# Editing a nanobody against ribosomal protein bS20

The target is small ribosomal subunit protein bS20 from an Acidobacteriota bacterium.

Target sequence: MANIRSAEKQRRQAAKAQVRNRTGKSRLKSALKKARTAIAGGDTDINILRSGYSEIDKAARRGLIKNNTADRYKSRLAAAAKRVAK

Starting nanobody, numbered sequentially along the chain: EVQLQASGGGLVQAGGSLRLSCAASRSIANVSFAGWYRQAPGKQRELVASIFPYGLILYPDSVKGRFAISRDNAENTVYLQMNSLKPEDTAVYYCNTQRGYSYSFWGQGTQVTVSS

Predicted complex (target, then binder):
Amino acid sequence: MANIRSAEKQRRQAAKAQVRNRTGKSRLKSALKKARTAIAGGDTDINILRSGYSEIDKAARRGLIKNNTADRYKSRLAAAAKRVAK
Amino acid sequence: EVQLQASGGGLVQAGGSLRLSCAASRSIANVSFAGWYRQAPGKQRELVASIFPYGLILYPDSVKGRFAISRDNAENTVYLQMNSLKPEDTAVYYCNTQRGYSYSFWGQGTQVTVSS
């Protein structure tokens, strides 16, 4: 009996975590797309860049991406912005 | 949480220079943003210099070529070198940092007044 109730609780908690994780990954993907689109348009919007870096760091803190993935995303975003900011 | 103290303002003649300092109460080595803002009476606060990770430094056109941001991680200080100052640069200057998704509070600013 206790094992069955514990398994049911674990399934509910896993389902909540899956929805939260999908929402967090979608938020990161949207923020990165927004930042990349602004850079490709030839303008470097400082507020969009700040938001992009913030969302990368949030995702890494939540465990949605690994730290080296977060570093790679930030480095590539900075490199793209440098090419246009000239 | 993070205390920021901006200093170095004053009265200067047009064409002159000032160097502003922003001392942080905590390490700034890993911030994802450090920047200087200014606000003139009756105007919105505007960004005038920014440092992002991996050596990205950005300025708005109004100050590009005249202002230079830098930082000294050992001293936990962000600097703004302002050259060729104009009367329209008159404002209270503020600094701000961002660590991850945490933003620092706005501290007191330092008044810069450029006379013609």

All structures and changes in binding here come from prediction rather than measurement.

## Variant 1

Problem: Binder Phe52, in CDR2, rests against target Ile46, Leu49, Arg50 and Tyr53. Is complex formation predicted to be favoured or disfavoured by F52W?

Solution: Disfavoured, and the baseline stands. The variant cannot be placed reliably on the target. Tryptophan's double ring may be too bulky for this site.

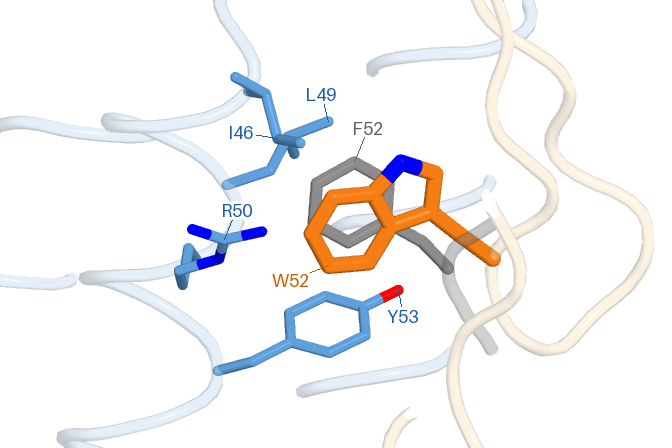
F52W beside target Ile46, Leu49, Arg50 and Tyr53, with the old side chain in gray, the new in orange and the target's residues in blue. Throughout, dashed lines are the polar contacts of just the one model drawn; a bond that most other predictions lack is treated as absent in the text.

## Variant 2

Problem: Binder Tyr54 (CDR2) lies against target Lys74 and Ser75 and hydrogen-bonds to the backbone of Asp71. Binder Tyr101 (CDR3) contacts target Lys58 and Arg61, hydrogen-bonding to the latter. Does Y54F/Y101W leave predicted binding intact?

Solution: Yes, and it improves it, so this becomes the baseline. Both hydrogen bonds disappear, but Phe54 covers target Asp71, Lys74 and Ser75, while Trp101 stays against Lys58 and Arg61. A broader ring may suit those long side chains, though neither edit can be credited alone.

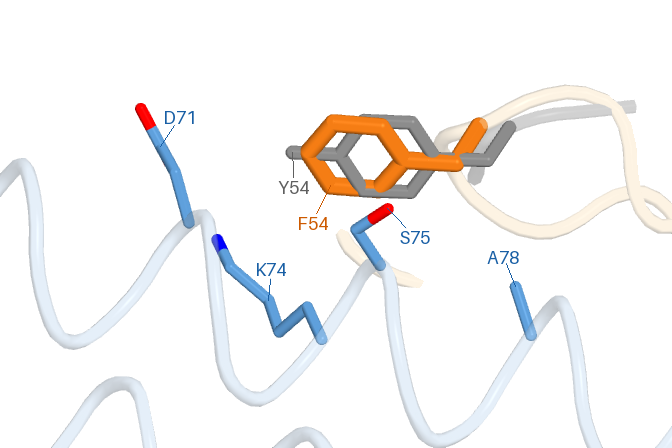
Y54F with target Asp71, Lys74, Ser75 and Ala78.

## Variant 3

Problem: Binder Phe33, in CDR1, contacts target Ile46 and Arg50. Classify the predicted effect of F33D on affinity: enhancing, neutral, or detrimental?

Solution: Strongly detrimental; the baseline stays. No dependable binding mode emerges. Aspartate could in principle pair with the arginine, but it probably makes a poor neighbour for the nonpolar isoleucine.

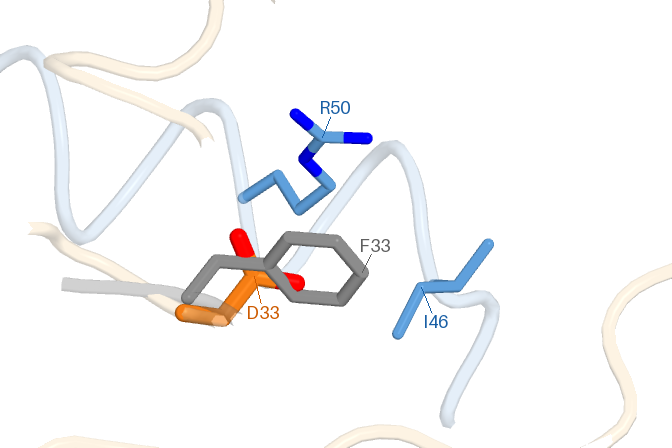
F33D near target Ile46 and Arg50, with the variant laid onto the earlier design's pose.

## Variant 4

Problem: Binder Phe33 meets target Ile46 and Arg50, while binder Ser50 (CDR2) only grazes Ile46. Does F33W/S50Y favour or disfavour the modelled complex?

Solution: It strongly disfavours it, and both edits are dropped. The nanobody's placement becomes uncertain. Two enlarged side chains may crowd target Ile46, although either could be responsible.

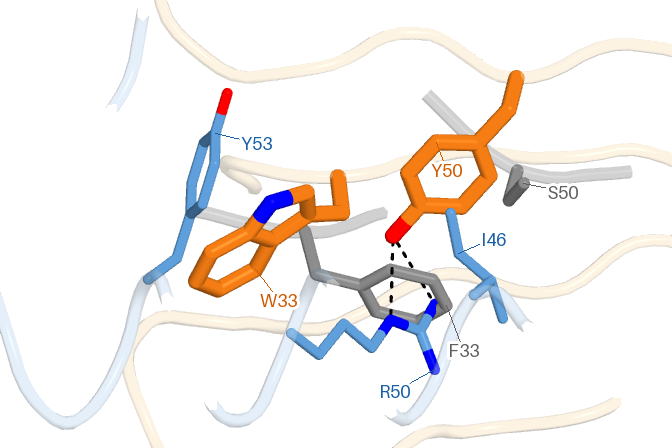
F33W/S50Y with target Ile46, Arg50 and Tyr53.

## Variant 5

Problem: Binder Phe54 covers target Asp71, Lys74 and Ser75, and its backbone hydrogen-bonds to Lys82. The adjacent binder Gly55 just brushes that lysine. Is binding expected to stay intact with F54Y/G55D?

Solution: Yes, and it improves greatly, giving a new baseline. Tyr54 keeps those contacts and hydrogen-bonds to both the side chain and backbone of target Asp71. Asp55 remains at the edge of target Lys82, without a salt bridge.

Elsewhere, binder Pro53 gains a backbone hydrogen bond to target Tyr53, and binder Trp101 now meets target Arg50 and Tyr53. Binder Phe33, Tyr37 and Asn96 lose their interactions with that arginine. The restored hydroxyl plausibly helps, but the gain belongs to the pair.

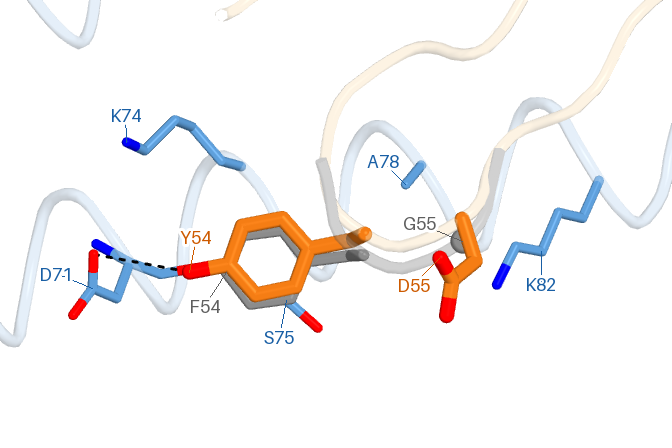
F54Y/G55D with target Asp71, Lys74, Ser75, Ala78 and Lys82.

## Variant 6

Problem: Binder Asp55 lightly touches target Lys82, and binder Gln98 (CDR3) hydrogen-bonds to target Arg50. Is D55G/Q98I enhancing, neutral, or detrimental for predicted affinity?

Solution: Detrimental, so the baseline holds. Gly55 makes a backbone hydrogen bond to target Lys82, and Ile98 leans on Arg50 but cannot hydrogen-bond through its side chain. The cost may lie in that lost polar partner, or in removing a negative charge near the lysine.

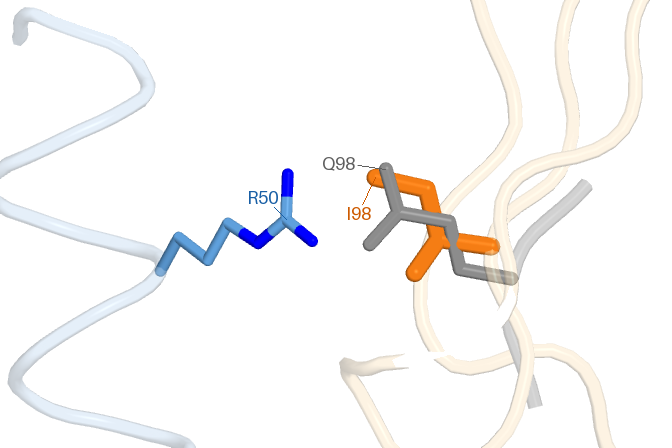
Q98I beside target Arg50.

## Variant 7

Problem: Binder Pro53 (CDR2) sits against target Tyr53 and hydrogen-bonds to it through the backbone. Binder Trp101 spans target Arg50, Tyr53 and Ser54 and hydrogen-bonds to Asp57. Is complex formation predicted to be favoured or disfavoured by P53L/W101P?

Solution: Disfavoured; neither edit is kept. The nanobody shifts, bringing its Ser32 to target Tyr53 and Asp57. Leu53 retains only the backbone bond, and Pro101 lies by target Lys58 and Arg61. Losing both rings from target Tyr53 may outweigh the new contacts.

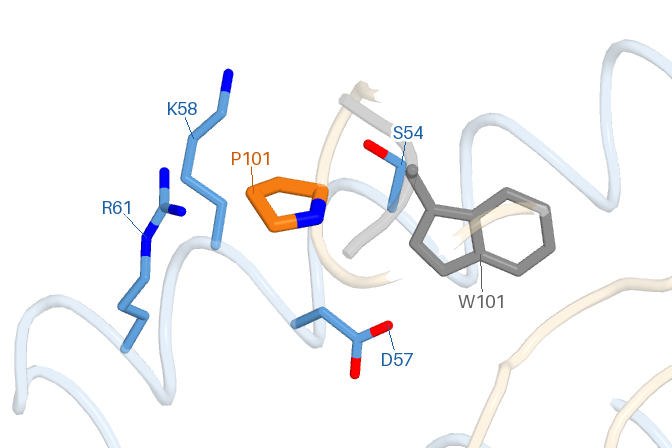
W101P with target Ser54, Asp57, Lys58 and Arg61, the old binder laid onto the new pose.

## Variant 8

Problem: Binder Phe52 is surrounded by target Ile46, Leu49, Arg50 and Tyr53. Does F52Y leave computed binding intact?

Solution: Yes, and it improves it, so Tyr52 joins the baseline. The ring stays on target Ile46, Leu49 and Tyr53 but leaves Arg50. Hydrogen bonds from binder Gln98 to target Arg50 and from binder Trp101 to target Asp57 also disappear. A single ring seems to fit here, but the contacts do not explain the gain.

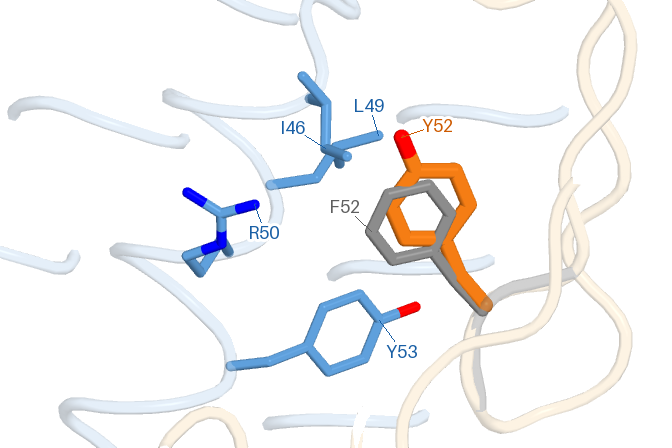
F52Y with target Ile46, Leu49, Arg50 and Tyr53.

## Variant 9

Problem: Binder Pro53 rests on and hydrogen-bonds to target Tyr53. Binder Leu58 (CDR2) skims target Thr44, Leu49 and Ala85. Classify the predicted effect of P53T/L58I on affinity: enhancing, neutral, or detrimental?

Solution: Strongly detrimental, leaving the baseline in place. No trustworthy arrangement of the complex is found. Proline restricts the backbone, so replacing it may loosen CDR2, though the isoleucine could also contribute.

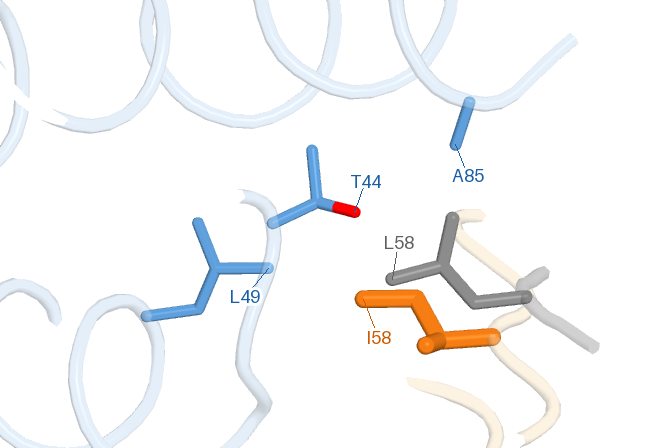
L58I with target Thr44, Leu49 and Ala85.

## Variant 10

Problem: Binder Pro53 engages target Tyr53, and binder Leu56 (CDR2) nestles among target Leu49, Ala78, Ala81 and Lys82. Does P53G/L56F favour or disfavour the modelled complex?

Solution: It strongly disfavours it, and the baseline is retained. Gly53 makes no lasting contact, and Phe56 trades target Ala78 for Ala85. The nanobody moves: its Asp55 gains a salt bridge to target Lys82, but its Phe33 and Tyr52 leave target Ile46, and its Tyr54 loses the bond to target Asp71. A more flexible loop, a bulkier side chain or both may unseat it.

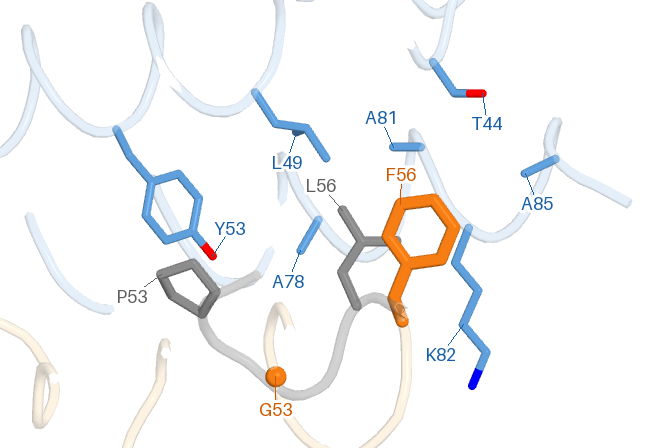
P53G/L56F with target Thr44, Leu49, Tyr53, Ala78, Ala81, Lys82 and Ala85.

## Variant 11

Problem: Binder Phe33 covers target Ile46, and binder Leu56 contacts target Leu49, Ala78, Ala81 and Lys82. Is binding expected to stay intact with F33L/L56Y?

Solution: No, it is severely impaired, and the edits are discarded. The binding mode is left unresolved. Leucine may cover the isoleucine less well, or tyrosine may be too large and polar for the alanine-lined patch.

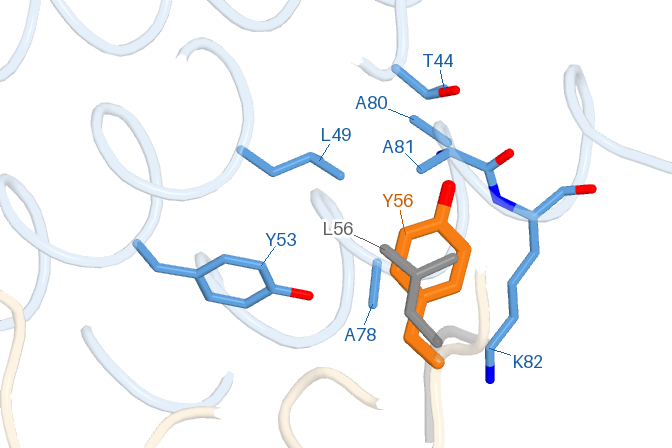
L56Y with target Thr44, Leu49, Tyr53, Ala78, Ala80, Ala81 and Lys82, the variant laid onto the earlier design's pose.

## Variant 12

Problem: Binder Tyr52 contacts target Ile46, Leu49 and Tyr53, while binder Trp101 lies across target Arg50, Tyr53 and Ser54. Is Y52W/W101Y enhancing, neutral, or detrimental for predicted affinity?

Solution: Strongly detrimental; the baseline is unchanged. Trp52 keeps its neighbours and adds target Arg50, whereas Tyr101 meets only target Tyr53 and Asp57. Binder Gln98 regains its bond to the arginine, but binder Pro53 loses its backbone bond. As variant 1 suggests, tryptophan may overfill position 52, and the smaller ring at 101 may add to the cost.

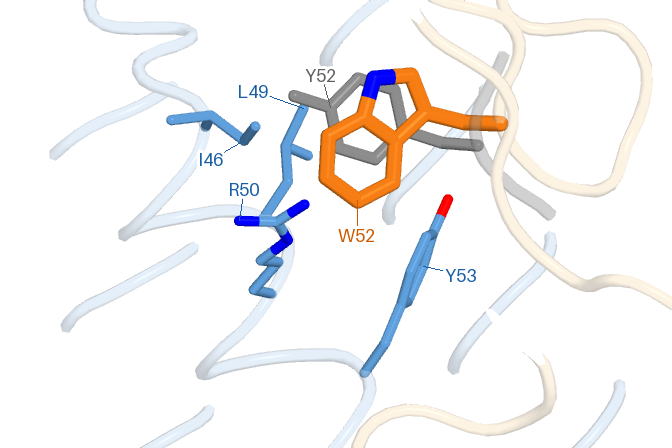
Y52W with target Ile46, Leu49, Arg50 and Tyr53.

## Variant 13

Problem: Binder Asp55 grazes target Lys82, and binder Gln98 now has only marginal contact with target Ile46 and Arg50. Is complex formation predicted to be favoured or disfavoured by D55Q/Q98F?

Solution: Strongly disfavoured, so the baseline stands. Gln55 stays peripheral, and Phe98 settles against target Arg50 and Ser54. The nanobody shifts, parting its Tyr54 from target Asp71 and breaking the backbone bond of its Pro53. The new ring may displace these contacts, though the lost charge could matter too.

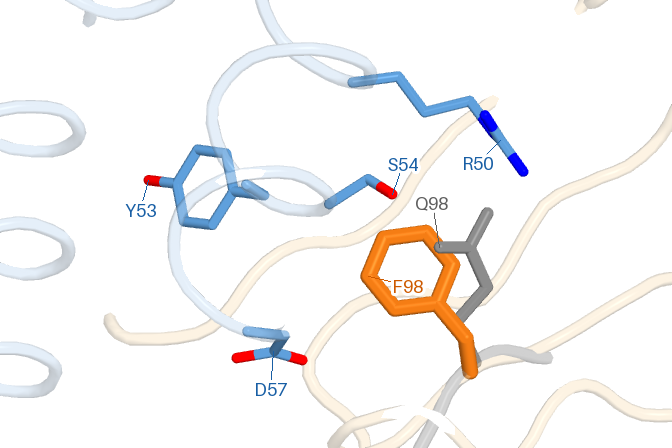
Q98F with target Arg50, Tyr53, Ser54 and Asp57, the old binder laid onto the new pose.

## Variant 14

Problem: Binder Gln98 brushes target Ile46 and Arg50, and binder Trp101 rests on target Arg50, Tyr53 and Ser54. Does Q98D/W101Y leave computed binding intact?

Solution: No, it impairs it greatly, and neither edit is adopted. Asp98 forms a salt bridge with target Arg50 but also approaches the like-charged Asp57. Tyr101 hardly reaches target Ser54 and Lys58. The hydrogen bonds from binder Pro53 to target Tyr53 and from binder Tyr54 to target Asp71 are lost. Repulsion and reduced ring contact may outweigh the salt bridge.

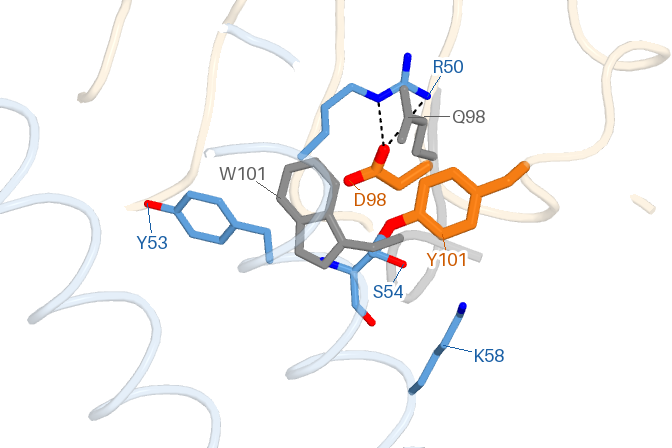
Q98D/W101Y with target Arg50, Tyr53, Ser54 and Lys58, the old binder laid onto the new pose.

## Variant 15

Problem: Binder Tyr54 lies along target Asp71, Lys74 and Ser75, hydrogen-bonding to Asp71 and, through its backbone, to Lys82. Classify the predicted effect of Y54S on affinity: enhancing, neutral, or detrimental?

Solution: Strongly detrimental; the baseline remains. Ser54 keeps only the backbone bond, and the nanobody slides, taking its Phe33 and Tyr52 off target Ile46. Serine has a hydroxyl but apparently lacks the reach and surface that a ring supplies.

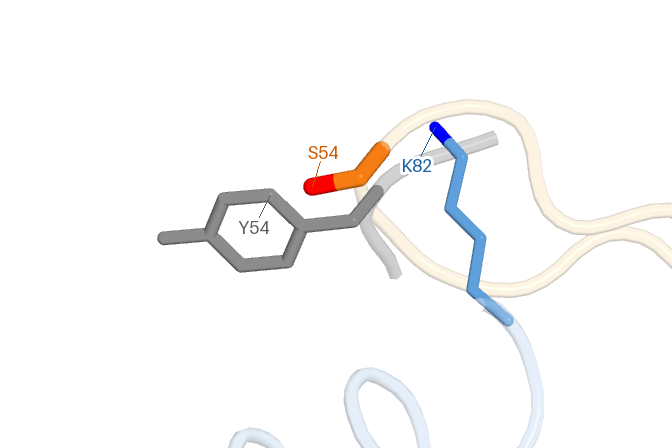
Y54S near target Lys82, the old binder laid onto the new pose.

## Variant 16

Problem: Binder Pro53 touches target Tyr53 with its ring and hydrogen-bonds to it through the backbone. Does P53V favour or disfavour the modelled complex?

Solution: It strongly disfavours it, and the edit is dropped. Val53 only skims target Tyr53, Ser75 and Ala78. As the nanobody shifts, its Phe33 and Tyr52 leave target Ile46, and its Tyr54 loses the bond to target Asp71. This single edit supports the inference that proline shapes CDR2 for its neighbours.

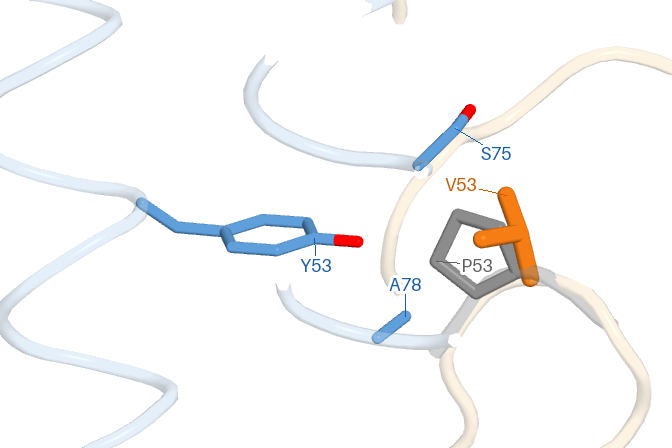
P53V with target Tyr53, Ser75 and Ala78, the old binder laid onto the new pose.

## What the predictions favour

The best design is variant 8, which differs from the start by F52Y/G55D/Y101W. It is predicted to bind far better than the starting nanobody, with a confidently modelled interface.

Final sequence: EVQLQASGGGLVQAGGSLRLSCAASRSIANVSFAGWYRQAPGKQRELVASIYPYDLILYPDSVKGRFAISRDNAENTVYLQMNSLKPEDTAVYYCNTQRGWSYSFWGQGTQVTVSS

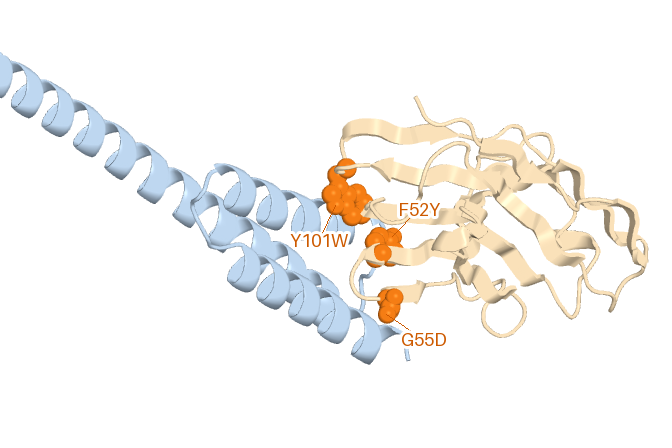
The whole final complex, with the target pale blue, the binder pale orange and the side chains that differ from the start as orange spheres.

CDR2 carries most of the interface across the target's helices. The predictions favour tyrosine at binder position 52, against target Ile46, Leu49 and Tyr53, followed by a rigid proline at 53. Position 54 needs a ring along target Lys74 and Ser75, probably best with a hydroxyl that reaches Asp71. Leucine at 56 suits the largely nonpolar patch around target Ala78 and Ala81.

Outside that loop, binder Phe33 and framework Leu47 cover target Ile46, and the broad ring of binder Trp101 spans target Arg50, Tyr53 and Ser54. Binder Asp55 and Gln98 seem worth keeping polar. The evidence at 55, 56, 98 and 101 comes only from paired edits, and Leu47 is untested.

The predictions argue against tryptophan at binder position 52, aspartate at 33, serine at 54 and replacing Pro53. Less certainly, they discourage aromatic rings at 56 and 98. A new salt bridge to target Arg50 or Lys82 does not appear to repay the loss of the CDR2 contacts with target Ile46, Tyr53 and Asp71.